Q: A tryptophan stands out in the helical site on this target, a recombination, repair and ssDNA binding protein.

The target sequence is: MAELKLEDLQAELEEDMRIDPMKLQSESADIPKIWSKWLRYHSNAKKKLIQLQAKKESIVKDRLLFYTGRHETEMTDVIYTGSGEIKIAISGDPKIVEVNKLIQYFELIAEFTGKSLDIIKNKGYSIKNMLEIRKLESGA

The starting minibinder, 76 residues long, is: QNLLEQPLDMLEENLEFLKSTGGYELPEEVKESTEDVKEEVEEQIEENPELFSEEEIKEIKERLKKIEEYVKKLTQ

Predicted starting complex, target first:
Amino acid sequence: MAELKLEDLQAELEEDMRIDPMKLQSESADIPKIWSKWLRYHSNAKKKLIQLQAKKESIVKDRLLFYTGRHETEMTDVIYTGSGEIKIAISGDPKIVEVNKLIQYFELIAEFTGKSLDIIKNKGYSIKNMLEIRKLESGA
Amino acid sequence: QNLLEQPLDMLEENLEFLKSTGGYELPEEVKESTEDVKEEVEEQIEENPELFSEEEIKEIKERLKKIEEYVKKLTQ
Repeated sequence: MAELKLEDLQAELEEDMRIDPMKLQSESADIPKIWSKWLRYHSNAKKKLIQLQAKKESIVKDRLLFYTGRHETEMTDVIYTGSGEIKIAISGDPKIVEVNKLIQYFELIAEFTGKSLDIIKNKGYSIKNMLEIRKLESGA
Repeated sequence: QNLLEQPLDMLEENLEFLKSTGGYELPEEVKESTEDVKEEVEEQIEENPELFSEEEIKEIKERLKKIEEYVKKLTQ
């Protein structure tokens, strides 16, 4: 499944943007399928972001308890009491850094696939314009 | 707006465009495109059921069925 790696999605979009001027009706007929595929990729990225945001909130709660000395099982030698210090400790926590990296990555995927939807829609309009011009030139 | 409506909108627009251009359509390719969109919409619903309400899913399936029936009449 190539839809979740940016490099693979970029290559796939380059292929999907191609127009064969010898098959314009066929290309036009295929646009709704291609658009639907990119919608699926976009939706999959958004679903992953929802999951990661929920995971992040759970981790933030856990790390808040840890840095304030209130964690049930994990003991700390240093207890933070200022809200500013607690915020900094949480933002630098390795678990928070890791989930934020994943969130940022899937935000890029969602943005790319969202723009790809517009690009495929515009491809459809271009094909229809080419078909209209071809009809006028033929004198039909 | 239900994002699943957009590919169905595109199918209907494409059908109207191809119909209006004088009957040089490739009926088999229109039929194949409609089936392919159906498969992608069904896959989207199966993979991401939490993104759509039961009402939205029901409406999309009913609309897709009507489009399939229309395409079938055009290609026979």

How do they meet?

A: The binder's first helix lies against target W35 and P32, while its second helix and the following loop run along target K33, R40 and K47. Every structure and outcome here is computed, not measured.

Q: Does the binder gain or lose affinity with L26I and E47D?

A: Neither, by prediction, so the start remains the working design. In a loop, I26 rests on target Q25, which leucine only grazes. In the second helix, D47 keeps a backbone hydrogen bond to target K47 but loses touch with target R40 and N44, at no evident net cost.

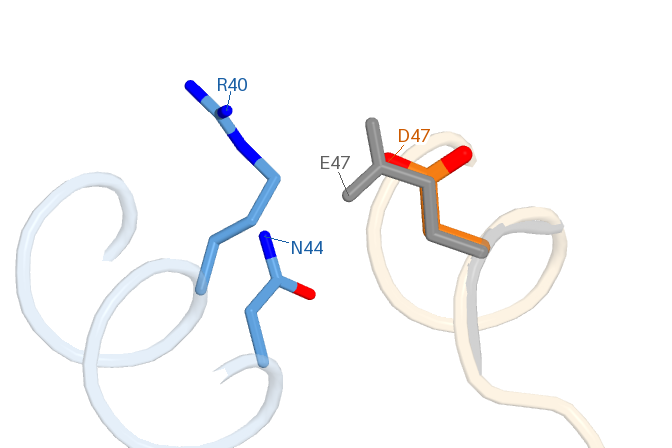
E47D is shown near target R40 and N44, with the old side chain gray, the new one orange and target residues blue. Here and below, any dashes link polar atoms that lie close in one sampled model; some don't hold up in repeat predictions, and the text doesn't count them.

Q: Would M10I and E47K make it hold more firmly?

A: Less firmly, in the prediction, with no reliable pose. First-helix M10 nestles against target P32, W35 and K121, where branched isoleucine may fit poorly. Lysine at 47 could also repel target R40.

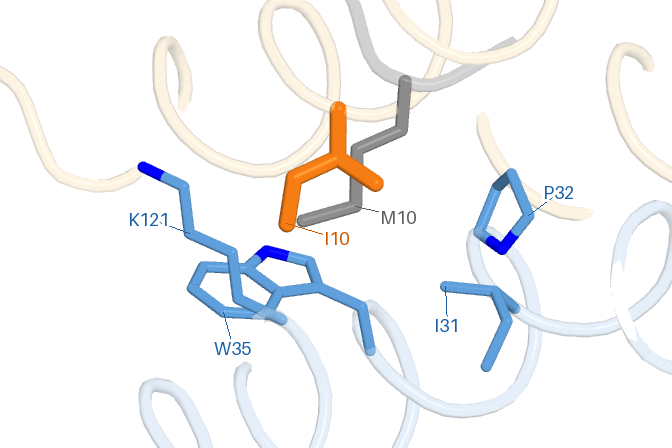
M10I is shown with target I31, P32, W35 and K121.

Q: Would L3V and N14E loosen its grip?

A: Yes, the predicted grip loosens, and the pose is uncertain. In the first helix, L3 leans on target L39, which valine may not reach. N14 only brushes target S28, A29 and K128, so glutamate's role is unclear.

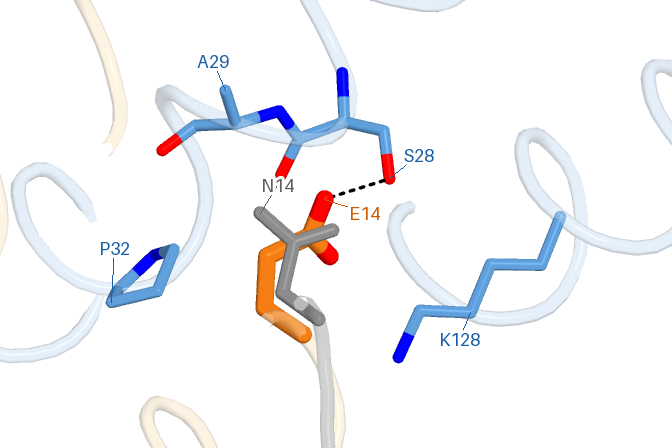
N14E is shown with target S28, A29, P32 and K128.

Q: Will S33K and Q44Y let it engage more strongly?

A: Less strongly, as modelled, again without a dependable pose. In the second helix, S33 hydrogen-bonds to the backbone of target A29, and Q44 to target S43. Bulkier replacements may crowd either spot.

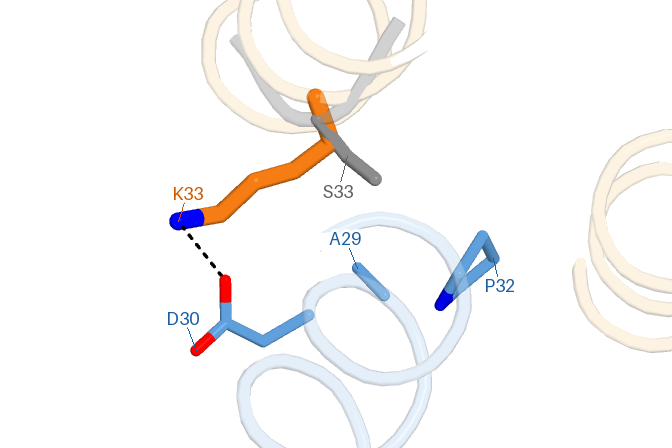
S33K is shown with target A29, D30 and P32.

Q: What is the net effect of L26D and E29M?

A: A large predicted gain, and this becomes the working design. Second-helix E29 hydrogen-bonds to target S26, whereas methionine spreads across target Q25, S26 and A29, plausibly burying more surface without burying a charge. D26 makes no lasting contact, though it may contribute. Binder N48 also gains a hydrogen bond to target K47.

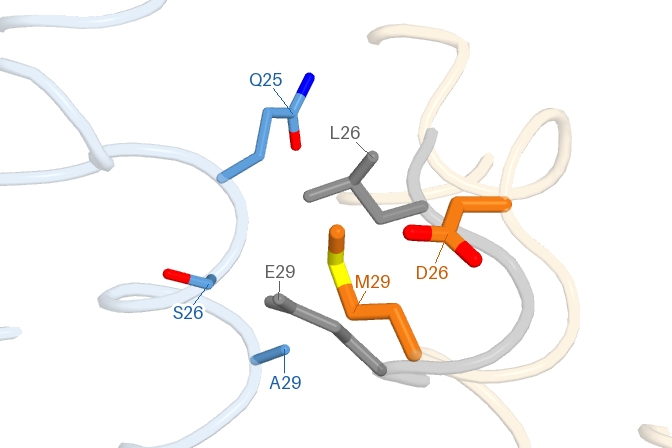
E29M and L26D are shown with target Q25, S26 and A29.

Q: Do V37I and E43L raise or lower affinity?

A: Predicted affinity falls. In the second helix, I37 adds target K33 to valine's contact with P32, and L43 lies on target R40 as glutamate does. Binder N48 stops packing against target K47, but the contacts offer no clear explanation.

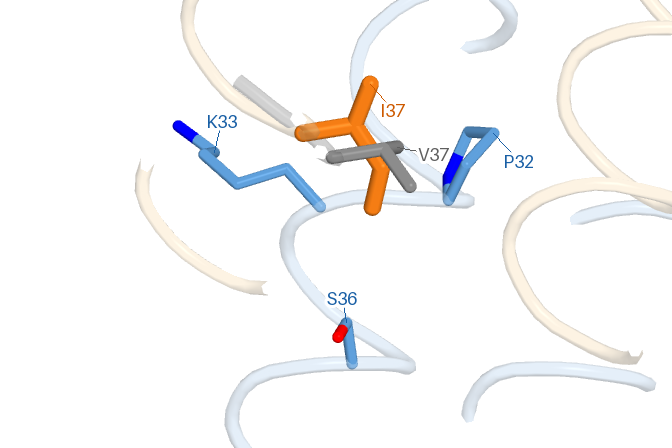
V37I is shown with target P32, K33 and S36.

Q: Would the hold be firmer with E40Q and E50D?

A: No, it is predicted to be far weaker. Second-helix E40 trades its salt bridge with target R40 for a neutral hydrogen bond. In the loop, shortening E50 breaks its bridge to target K47, and binder D36 also loses one to target K33. Lost charge pairing probably hurts on this basic surface.

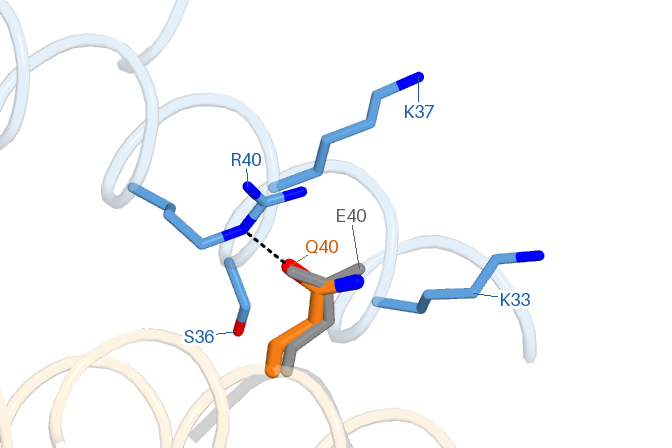
E40Q is shown with target K33, S36, K37 and R40.

Q: Would it lose grip with G22L and E43K?

A: No, the modelled grip tightens, making this the working design. The contacts don't say why: neither residue at 22 touches the target steadily, and K43 still lies on target R40, now with a like charge. Leucine might steady the first helix better than glycine.

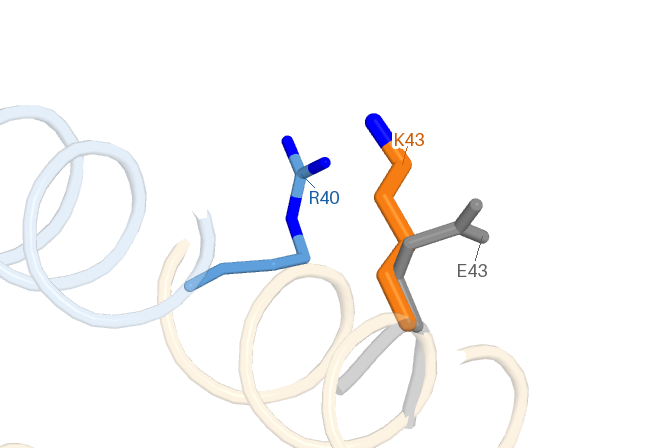
E43K is shown with target R40.

Q: Will P7G and Q44N strengthen engagement?

A: Yes, by prediction, and both join the working design. First-helix P7 sits on target S36 and L39, while glycine just skims W35. The helix seems to resettle: binder L3 gains target W35, L4 gains L39 and N14 hydrogen-bonds to S28, though Q6 leaves W35. Binder N44 keeps glutamine's contacts with target R40 and S43. Neither substitution can be credited alone.

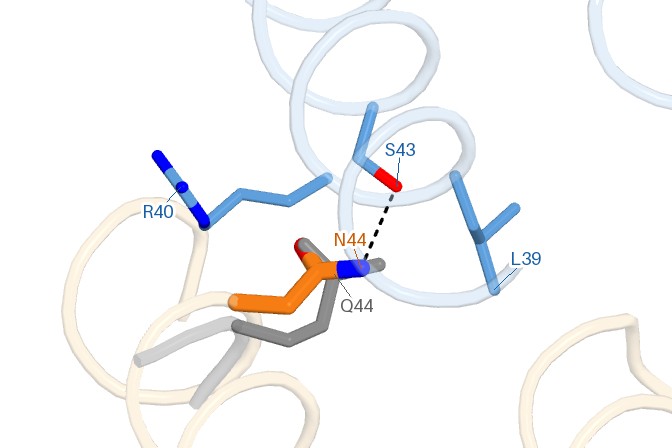
Q44N is shown with target L39, R40 and S43.

Q: What do V37G and E40D do to binding overall?

A: They bring a large predicted loss. Glycine gives up valine's packing on target P32 and K33 and may weaken the second helix. D40 still bridges to target R40 but leaves K37, and binder E47 loses its links to target R40 and N44. Keeping the charge at 40 does not rescue this mutant.

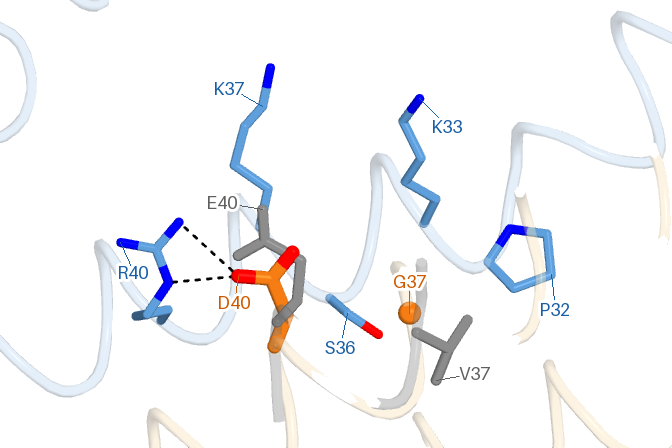
E40D and V37G are shown with target P32, K33, S36, K37 and R40.

Q: Is affinity gained or lost with F17Y and L51Y?

A: Lost, in the prediction. First-helix F17 rests on target K128 and L131; tyrosine hydrogen-bonds to target E132 but leaves L131, perhaps a poor trade of hydrophobic contact. In the loop, Y51 extends beyond target S43 to K46 and I50, without a net benefit.

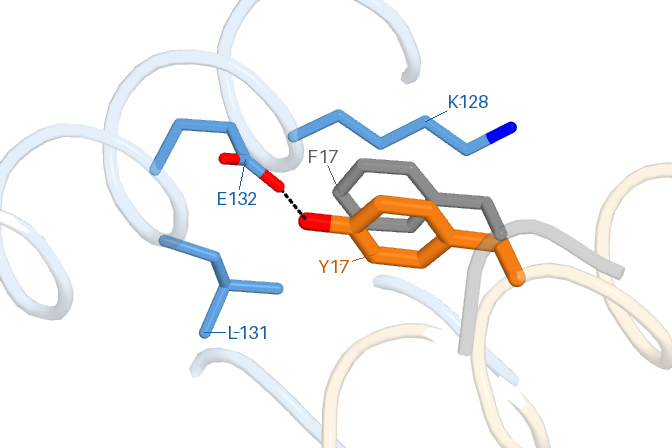
F17Y is shown with target K128, L131 and E132.

Q: Would L18I and N48M give a firmer hold?

A: A weaker one is predicted. First-helix residue 18 stays on target A29. In the loop, M48 reaches target K46 and I50 but loses asparagine's hydrogen bond to target N44, which may help position the binder. Far away, binder L3 shifts from target W35 and L39 to H42 and L117.

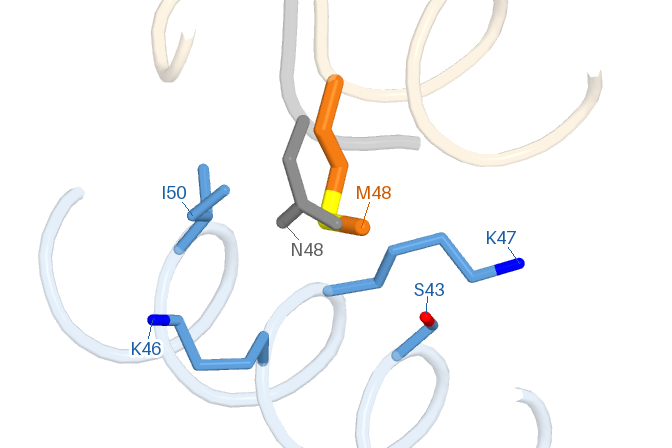
N48M is shown with target S43, K46, K47 and I50, the old binder overlaid on the new pose.

Q: Would the grip slacken with N48R and L51Q?

A: Yes, greatly, as computed. The hydrogen bond to target N44 goes again, and R48 sits near target K46, where repulsion is likely. Q51 gives up leucine's packing on target S43, and binder L3 slips off target W35.

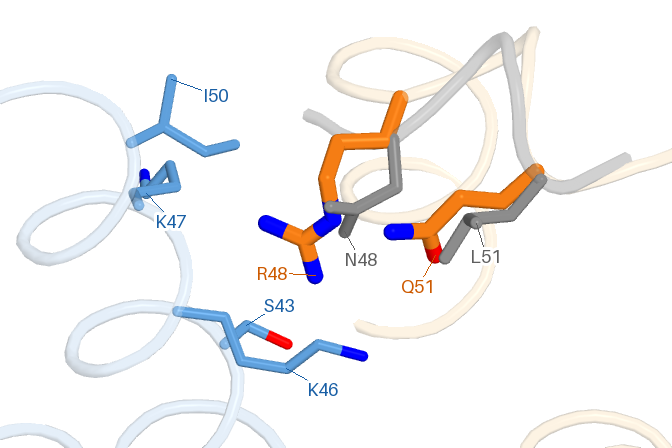
N48R and L51Q are shown with target S43, K46, K47 and I50, the old binder overlaid on the new pose.

Q: Will it engage more strongly with F17W and N44D?

A: About as strongly, by prediction, so neither is kept. W17 preserves the packing on target K128 and L131, and D44 the contacts with target R40 and S43, which may explain the tolerance.

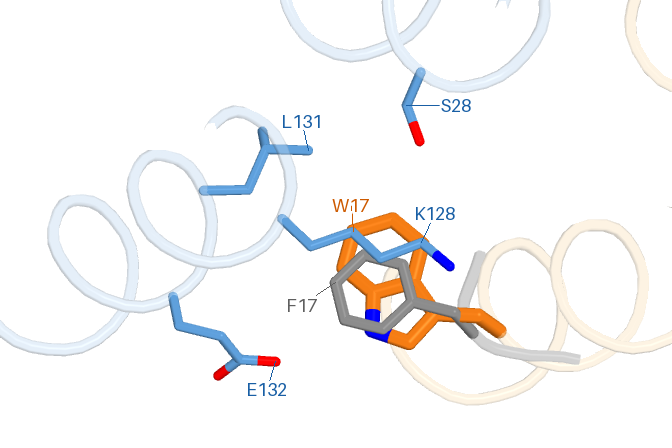
F17W is shown with target S28, K128, L131 and E132.

Q: What is the net result of E40N and E47Q?

A: A predicted loss. Both glutamates form salt bridges with target R40, which neutral amides cannot. N40's new hydrogen bonds to target S36 and the K33 backbone apparently fail to compensate, and Q47 also lets go of target N44.

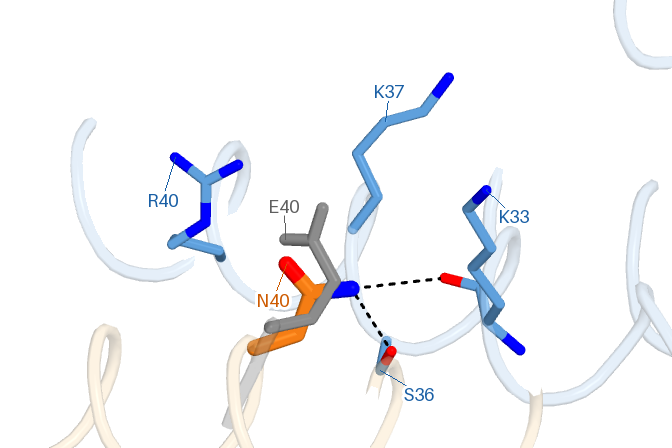
E40N is shown with target K33, S36, K37 and R40.

Q: Does affinity rise or fall with L18I and E47D?

A: Predicted affinity holds level, and the working design stays. I18 drifts off target A29, and D47 loses target R40 and N44, keeping its backbone bond to target K47. Those side-chain contacts seem dispensable while binder E40 remains.

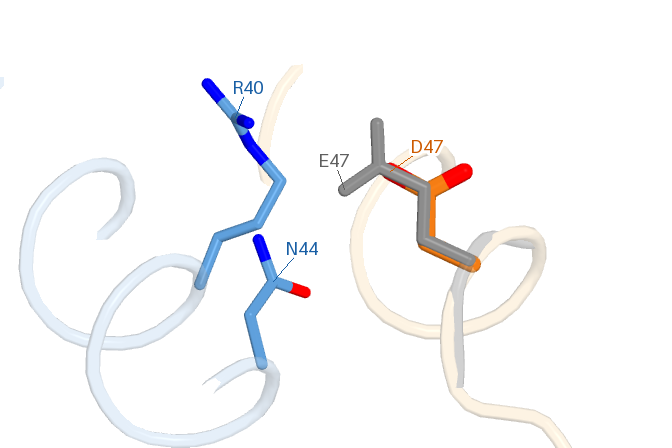
E47D is shown with target R40 and N44.

Q: Would it hold more firmly with E13D and S20N?

A: About as firmly, in the prediction, so both are set aside. Before and after, these first-helix positions only graze target K128 and K135 respectively, leaving little to gain or lose.

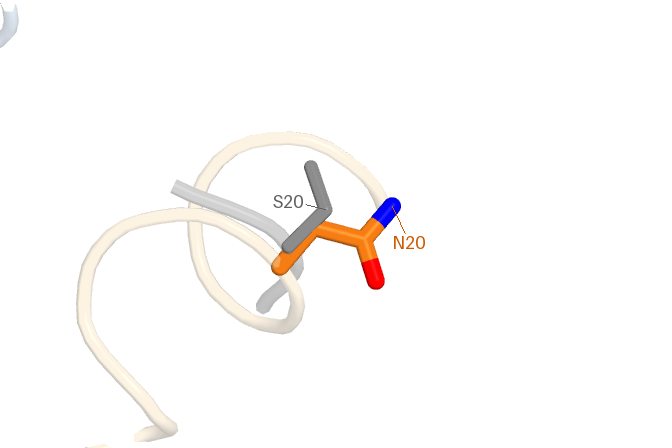
S20N is shown with no target residue near enough to draw.

Q: Which design comes out best?

A: The one carrying P7G, G22L, L26D, E29M, E43K and Q44N, predicted to bind far better than the start. In its confidently modelled interface, binder L22 now also rests on target Q25 and L131.

Its sequence is: QNLLEQGLDMLEENLEFLKSTLGYEDPEMVKESTEDVKEEVEKNIEENPELFSEEEIKEIKERLKKIEEYVKKLTQ

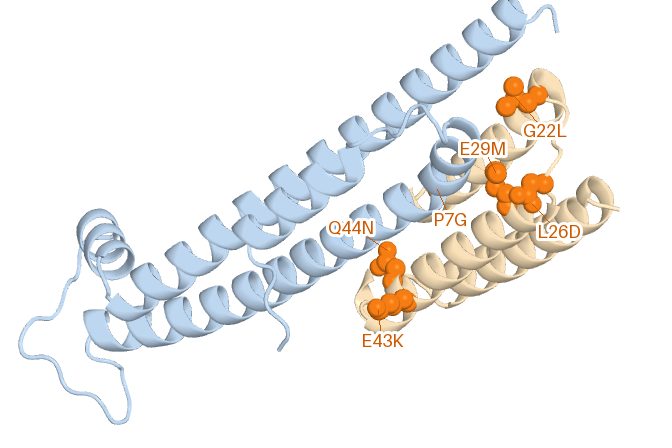
The final complex has the target in pale blue, the binder in pale orange and the changed side chains as orange spheres.

Q: What does this target want from a binder?

A: The predictions favor hydrophobic side chains at binder 3, 4, 10 and 37, covering target P32, W35 and L39; phenylalanine or tryptophan at 17, against target K128 and L131; and methionine at 29, over target Q25 to A29. They favor glutamate at 40, facing target R40, and small polar residues at 33, 44 and 48 for hydrogen bonds, with E50 and L51 retained in the loop.

They disfavor shortening or neutralizing binder E40, removing V37's side chain, adding bulk at 33 and placing a positive charge at 48. Because the substitutions come in pairs, each single-position preference remains an inference.